# Pairing a nanobody with a basic, aromatic-edged site on an HD domain protein

## The site and the starting contacts

The target was a bacterial HD domain-containing protein, possibly one domain of a longer chain. Its site posed a mixed chemical problem. Basic residues (R27, K71, R114, K116, K132, R135) called for negative charge, while a loop running through C146, N147, W148, F149 and I150, with F29 nearby, offered greasy and aromatic surface. Acidic E28, E144 and E145 sat close by.

Everything here is computed, not measured: the structures are predictions, and each verdict on binding derives from how the predicted interface scored.

Target: MERVQRILNHPQFKKYMELNSQAEKDREFCRHDIQHSLDVARVAYIIALENKYDLDKEIIYITALLHDIAKWKQYSQKVDHAAEGSVLASEILVDLNLNKGDTEMILDAIAKHRKKEGHSTSLSKVLYAGDKSCRQCVSCTMIEECNWFINGSTPVLNY

Starting nanobody: QVKLEESGGGLVQAGRSLRLSCAASEHIDYDYAMGWFRQAPGKERESVAVIMVYDDETSYADSVKGRFTISRDNAKKTLYLQMNSLKPEDTAVYYCAASDDDDPRDISWGQGTQVTVSS

Modelled complex:
Amino acid sequence: MERVQRILNHPQFKKYMELNSQAEKDREFCRHDIQHSLDVARVAYIIALENKYDLDKEIIYITALLHDIAKWKQYSQKVDHAAEGSVLASEILVDLNLNKGDTEMILDAIAKHRKKEGHSTSLSKVLYAGDKSCRQCVSCTMIEECNWFINGSTPVLNY
Amino acid sequence: QVKLEESGGGLVQAGRSLRLSCAASEHIDYDYAMGWFRQAPGKERESVAVIMVYDDETSYADSVKGRFTISRDNAKKTLYLQMNSLKPEDTAVYYCAASDDDDPRDISWGQGTQVTVSS
């Protein structure tokens, strides 16, 4: 996956992920770091394989790595990191020599990754599902304070 | 900030049915989980039913299983609780709740709707 390696070494990607890290340094809940982005990529790829979607592994990983790069902006400027993430991702994608169709599909998936509805592509669907199902809740020390489990349910490992 | 408004409460005879609605003022697809809670006088608020936004998986308190059904209508931005075979023990203020997909500490509550079940 050559383009994935280009993202990991990309100056703007490194900058945005460092800004995320600084904005979240005192966060007690799940952080939006490189490990999260890689977990999303792996789970999204598993889901794509399970559903037999015709999706390129590299495209899934590019999308997952870029989906949260605007999180720091959400904290500082009260903007939706999905919409802003699509804007920032376009700056990086121009350096990857992707065709127009793949670029539009990636940006659309990033812009929609917080919404349950409105997914028109398989990429958008697997990014959303991967993002929601990749967290390591079974070992999380904050479960009792986490309103994702507001009925007192026990976390279940799905991926 | 999503605003939640419950409706459909009232006085009802035991054995009858009631349907609660919770209207959201804004989009509800950004929520991680939504649910119904209830609080009887002198008791702690308890979970009644929860639905996970991602996969629509539901869970229920043991005391309401088989009688109550939670559902969502995303297009109408509405959460429902169908309450069948009501018992006097179901008498409580019922609250709608939603948890944020981004900040697990952030939960929104409605103002509540009274359900009173007479024998």

In the starting model, the binder's CDR2 lay near K116 and its CDR3 ran along the N147 loop. Each candidate below was built on the incumbent, the best design so far.

## CDR2 tyrosine and the CDR3 loop

The first candidate combined Y54G and S59G in CDR2 with D101E and P104F in CDR3. Y54 had bonded to K116 through its backbone and rested its ring on Y128, A129 and K132. S59 hydrogen-bonded to N151, D101 formed salt bridges with R114 and K132, and P104 touched F29, C146 and W148 while bonding to N147. The predicted effect was negative, and the incumbent stood. The model gave no placement reliable enough to read new contacts. Glycine has no side chain to replace the tyrosine ring or the serine hydroxyl, a likely part of the loss.

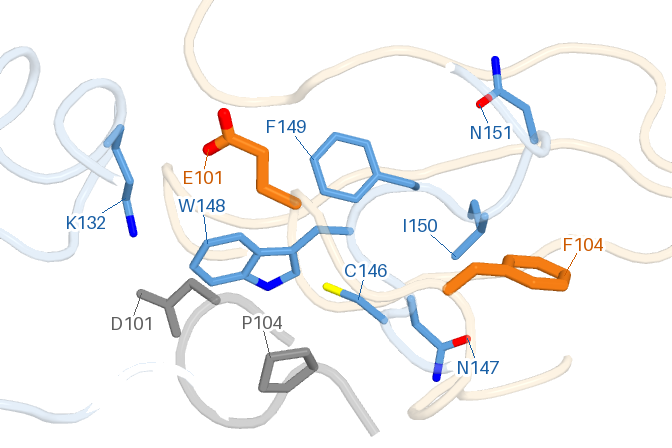
Close-up of P104F and D101E laid onto the earlier pose, with the old side chains gray, the new ones orange and target residues including K132, N147 and W148 blue. Throughout, dashed lines are the polar contacts of just the one model drawn; only those that persist from model to model count as bonds in the text.

Next came Y30D in CDR1, Y54S in CDR2, and S99L and I107P in CDR3. Y30 had hydrogen-bonded to D80 and lain against R114 and K115. S99 bonded to the backbone of N147, and I107 touched N147 and I150. Again the predicted effect was negative, so none of these swaps was kept. The new contacts could not be read. Leucine cannot make the hydrogen bond that S99 offered, which may have contributed, but the set does not show which swap mattered.

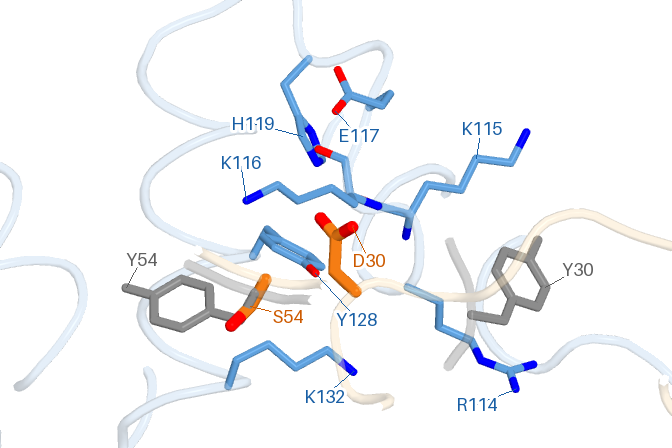
Close-up of Y54S and Y30D laid onto the earlier pose, near R114, K116, Y128 and K132.

The third candidate carried Y32F in CDR1, V50Y and Y54R in CDR2, and R105W in CDR3. Y32 had rested on W148 and V50 on N151. R105 paired with E28, touched F29 and bonded to N147 through its backbone. This time the predicted effect was strongly negative, and the incumbent was unchanged. No dependable pose emerged. Y54R both removed a ring and brought positive charge toward K116 and K132, a plausible source of repulsion.

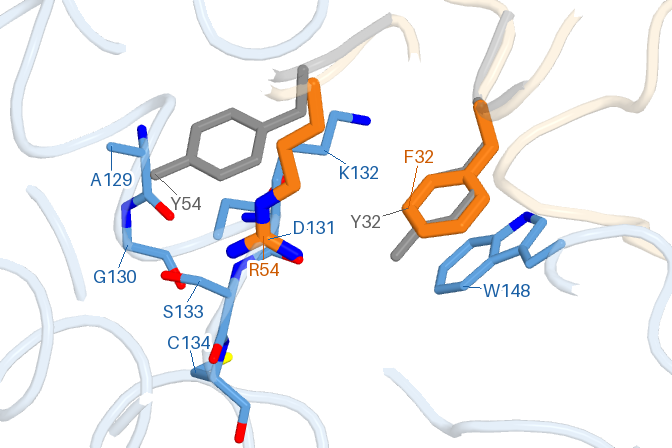
Close-up of Y54R and Y32F laid onto the earlier pose, with A129, K132 and W148 among the target residues.

A smaller set followed, D101V with R105N, both in CDR3. These positions held the salt bridges to R114 and K132 on one side and to E28 on the other. A strongly negative effect was predicted, and both swaps were dropped. Contacts in the variant stayed unresolved, but neither new side chain carries a charge, so those salt bridges could not have re-formed.

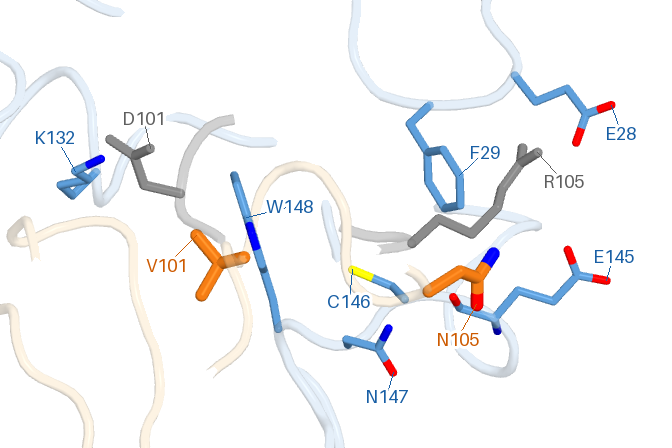
Close-up of D101V and R105N laid onto the earlier pose, near E28, F29, K132 and N147.

Y32N and D101N were then paired, changing the CDR1 ring on W148 and the CDR3 acid facing R114 and K132. The prediction was strongly negative once more, and the incumbent held. The interface could not be modelled with confidence. Asparagine is close to aspartate in size but neutral, so lost charge pairing is a reasonable inference, with Y32N as a possible second cause.

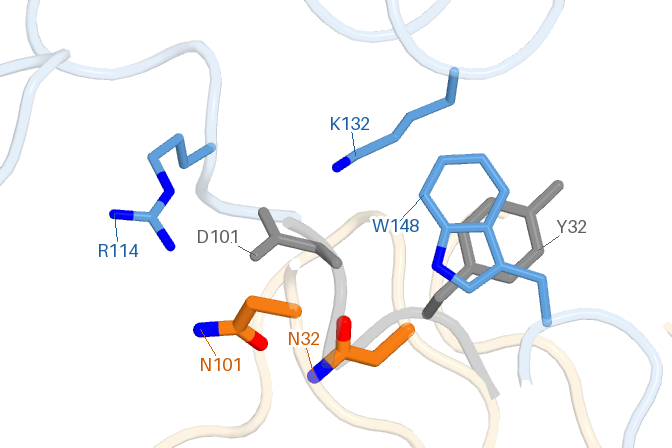
Close-up of D101N and Y32N laid onto the earlier pose, with R114, K132 and W148.

## The N147 to I150 loop

The next candidate joined A33V in CDR1 to D106R in CDR3. A33 had only grazed W148 and I150, and D106 made similarly light contact with N147. Here the predicted effect was positive, and both swaps were carried forward into a new incumbent. V33 now sat firmly against W148 and I150, and R106 bonded to N147 through its backbone. D100 and D103 also gained backbone bonds to N147, and P104 reached R27. In exchange, D101 lost its salt bridge with K132 and D100 its bond to W148. Valine's larger nonpolar side chain probably covered more of the greasy surface, though the swaps were not separated.

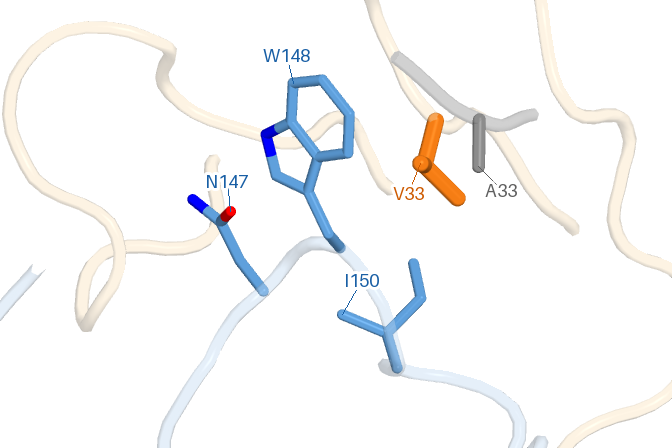
Close-up of A33V with N147, W148 and I150.

## The K116 edge and its neighbors

V53K and Y54Q altered neighboring CDR2 positions. Both residues had bonded to K116 through their backbones, and Y54 also lay on Y128 and K132. The predicted effect was negative, and the incumbent remained. The binder shifted: K53 settled on W148, while Q54 made only faint contacts. D31 gained a salt bridge with R114, but D56 lost its own with K116, and V33 left W148 and I150 for N147. Glutamine lacks the aromatic surface of tyrosine, which may explain the weaker hold at position 54.

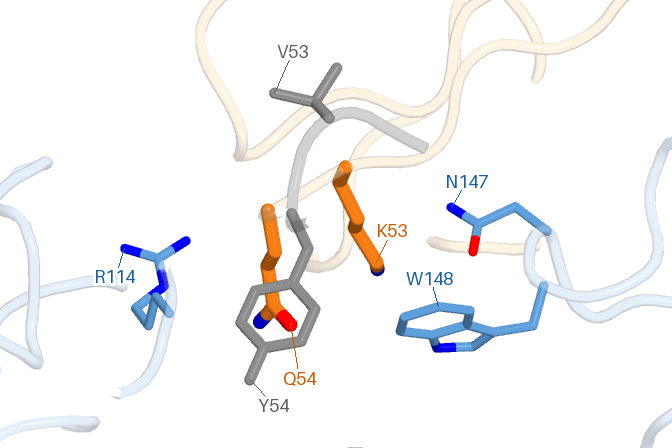
Close-up of Y54Q and V53K, with the old binder laid onto the new pose, near R114, N147 and W148.

A broader candidate made four swaps: Y30E, S59Y, D100S and R105F. In the incumbent, Y30 touched R114 and K115, S59 bonded to N151, D100 bonded to N147 through its backbone, and R105 paired with E28 and E145 beside F29. A strongly negative effect was predicted, and nothing was kept. No trustworthy contacts could be listed. Phenylalanine could still meet F29 but could not pair with the two glutamates, a likely cost.

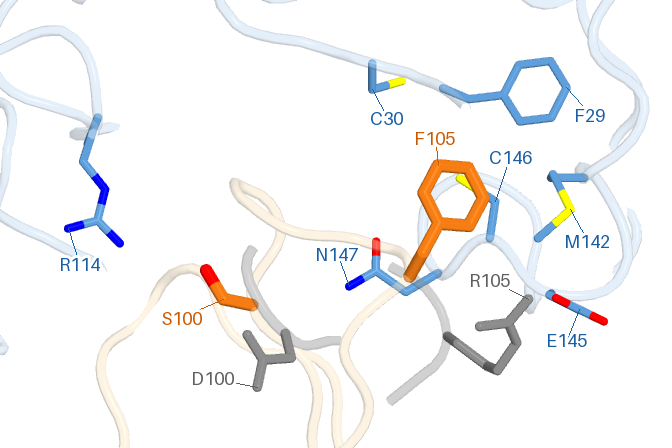
Close-up of R105F and D100S, with F29, R114, E145 and N147 among the target residues.

D56G in CDR2 and I107L in CDR3 came next. D56 held a salt bridge with K116, and I107 rested on I150. The outcome was a strongly negative predicted effect, leaving the incumbent in place. The variant's pose was too uncertain to interpret. Glycine cannot supply the charge that faced K116, whereas I107L kept a greasy side chain of the same size, so the former is the easier loss to rationalize.

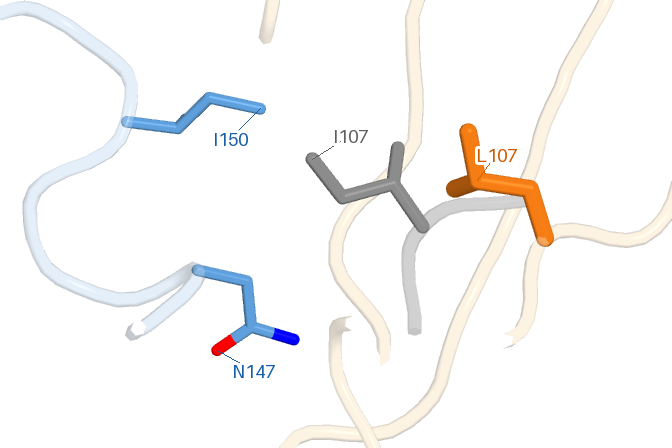
Close-up of I107L with N147 and I150.

Y30N was tested with S99R, changing the CDR1 contact with R114 and K115 and the CDR3 contact with N147. The predicted effect proved strongly negative, and the incumbent stayed. Its contacts could not be assigned. Arginine is far bulkier than serine and may have crowded the space at N147, but Y30N was not ruled out.

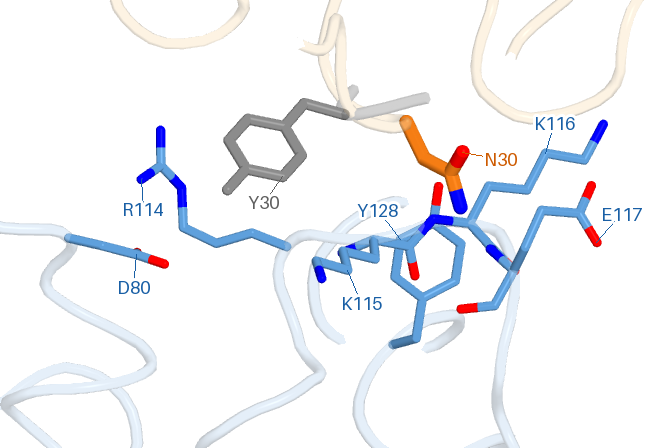
Close-up of Y30N laid onto the earlier pose, near D80, R114, K115 and Y128.

Y54D and D100Y were combined next. Y54 still bonded to K116 through its backbone and touched Y128 and K132, while D100's contact was a backbone bond to N147. Both swaps were rejected on a strongly negative predicted effect. The model did not settle on a usable pose. An acid near K116 and K132 might have seemed favorable, so charge alone does not explain this result; the missing ring at position 54 is one possibility.

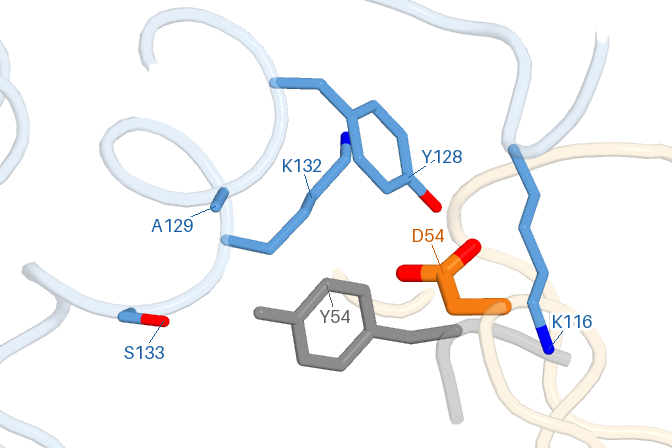
Close-up of Y54D laid onto the earlier pose, with K116, Y128 and K132.

Another four-part candidate held V53W, Y54L and D55E in CDR2 and P104W in CDR3. V53 bonded to K116 through its backbone, D55 only skimmed K116, and P104 touched R27 and F29 with a backbone-to-backbone bond to N147. For this set the predicted effect was strongly negative, and the incumbent was retained. New contacts were again unreadable. Leucine keeps greasy character but not an aromatic ring, which fits a loss at position 54 without excluding the other swaps.

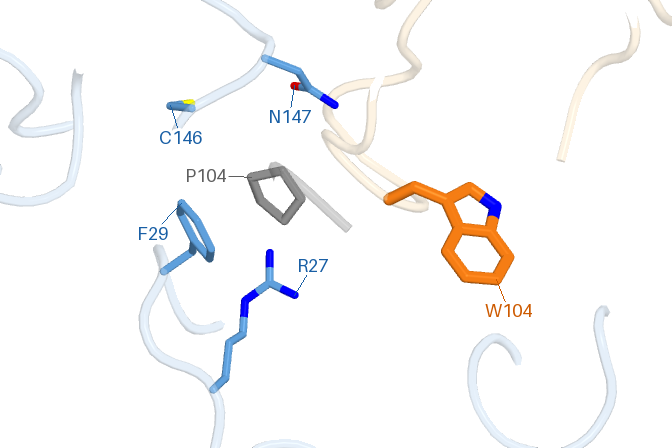
Close-up of P104W laid onto the earlier pose, with R27, F29, C146 and N147.

## From CDR1 to the center of CDR3

I28L and Y30D in CDR1 were joined to P104R and I107P in CDR3. I28 had no steady contact with the target, Y30 touched R114 and K115, P104 met R27 and F29, and I107 rested on I150. The predicted effect was strongly positive, and all four swaps entered the new incumbent. R104 reached F29, C30, C146 and W148 and kept the bond to N147, despite lying near the like-charged R135. P107 still met I150, while L28 and D30 made no steady contact. The binder shifted, D31 gained a salt bridge with R114, and S47 touched N151. Arginine's longer side chain likely covered more surface than proline's, but its share of the gain was not isolated. Y30D and I107P had also belonged to an earlier losing set, a reminder that a set's result does not condemn each member.

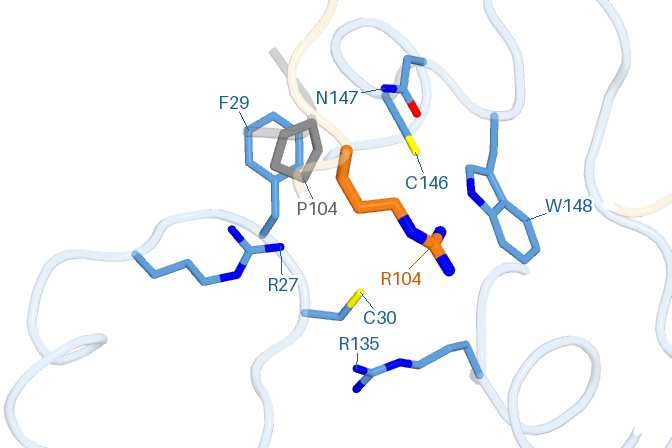
Close-up of P104R, with F29, C30, R135, C146 and W148 among the target residues.

V33L and R105Q followed. V33 now touched N147, while R105 lay on F29 and bonded to N147 through its backbone. The predicted effect was negative, and neither swap was adopted. L33 made only slight contact with N147 and I150, and Q105 held N147 but no longer F29. In a shifted pose, D102 gained salt bridges with R114 and K132, while D31 and D56 lost theirs with R114 and K116. Contacts were traded in both directions, so they do not fully explain the drop; glutamine's shorter, neutral side chain may be part of it.

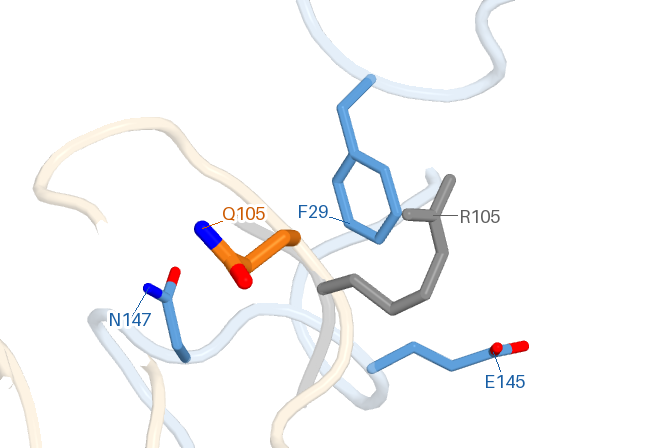
Close-up of R105Q with F29, E145 and N147.

D55N in CDR2 and D100N in CDR3 formed the next pair. D55 bonded to K116 through its backbone, and D100 made a salt bridge with R114 plus a backbone bond to N147. With a strongly negative predicted effect, the candidate was set aside. Its contacts were not reliably modelled. Neutral asparagine cannot keep the salt bridge with R114, the most direct explanation available.

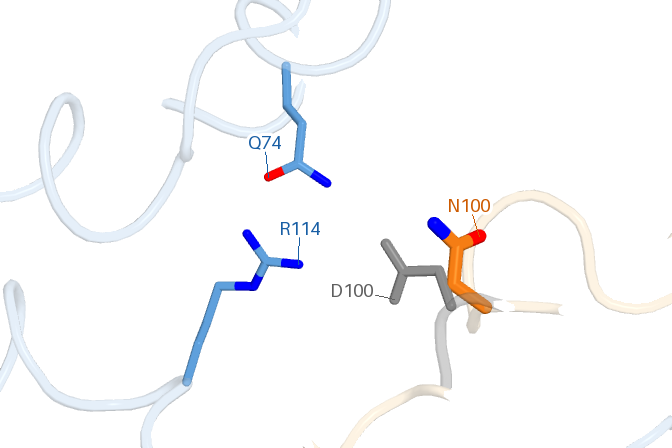
Close-up of D100N with Q74 and R114.

D103E and R104L then altered adjacent CDR3 residues. D103 had paired with R27, and R104 spanned F29, C30, C146 and W148. The incumbent survived, as the predicted effect was strongly negative. The resulting pose was not dependable. D103E preserved charge, while leucine is shorter than arginine and probably could not cover the same surface.

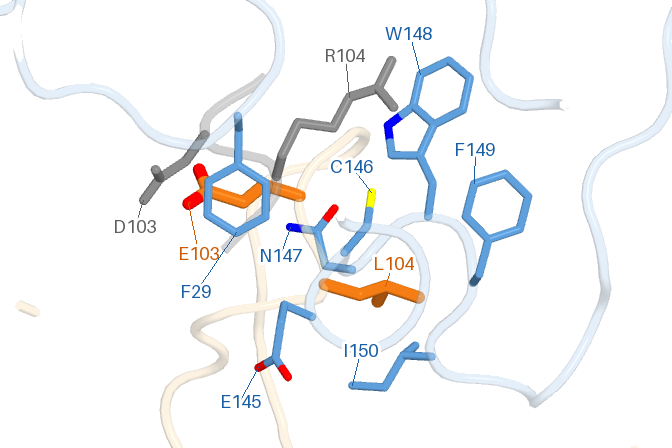
Close-up of R104L and D103E laid onto the earlier pose, with F29, E145, N147 and W148 among the target residues.

S59A, D101R, R104S and R106Y were tried together. S59 bonded to N151, and D101 formed a salt bridge with K132 and a backbone bond to W148. The side chain of R106 hydrogen-bonded to the backbones of I143, E144, C146 and F149. The predicted effect was strongly negative, and none of the four was retained. No firm pose was available. D101R placed positive charge where an acid had faced K132, so repulsion is a plausible contributor.

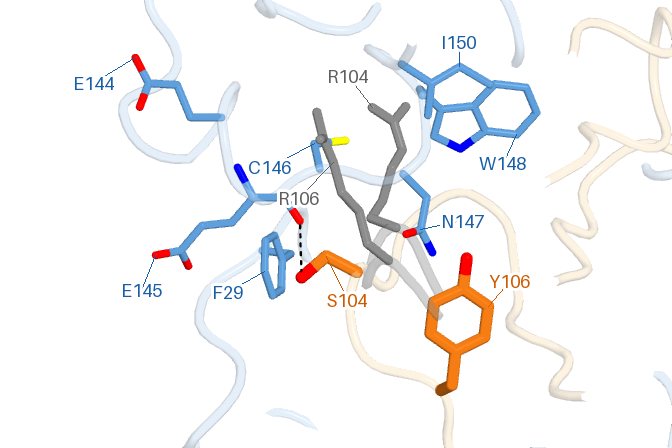
Close-up of R104S and R106Y, with F29, E144, E145, N147 and W148 among the target residues.

## The final interface

The best design overall was the incumbent carrying A33V, D106R, I28L, Y30D, P104R and I107P. Its predicted gain over the start was large, with moderate confidence in the modelled interface.

Final nanobody: QVKLEESGGGLVQAGRSLRLSCAASEHLDDDYVMGWFRQAPGKERESVAVIMVYDDETSYADSVKGRFTISRDNAKKTLYLQMNSLKPEDTAVYYCAASDDDDRRRPSWGQGTQVTVSS

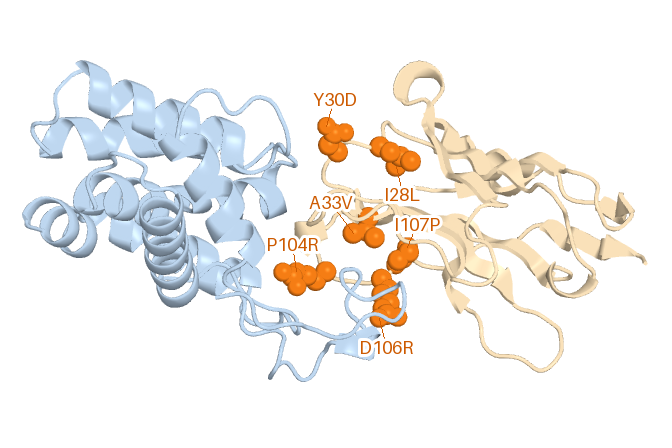
The whole final complex, with the target pale blue, the binder pale orange and the side chains that differ from the start shown as orange spheres.

## What this target wants from a binder

The predictions favor acids facing the target's basic patch: D31 and D100 toward R114, D56 toward K116, D101 toward K132, D102 toward K71, and D103 toward R27. Neutral replacements at 56, 100 and 101 appeared only in losing sets, as did the charge-preserving D101E and D103E, so the exact side chain may matter as well as the charge.

On the N147 to I150 loop, they favor a mid-sized greasy residue at 33, where valine appeared in a winning set and leucine in a losing one. Nearby, small polar S59 and S99 suit N151 and N147. Arginines at 104, 105 and 106 can cover F29 and W148 and bond to the loop's backbone, even with R135 close by.

Tyrosine at 54 is worth keeping: every replacement tried, whether small, charged, polar or greasy, fell in a losing set. The predictions advise against adding positive charge beside K116 and K132, or trading the small CDR3 serine at 99 for bulk. Positions 30 and 107 remain open, since Y30D and I107P appeared in both losing and winning company. Because swaps were always tested in groups, each lesson is a lead to test singly, and actual binding remains unknown.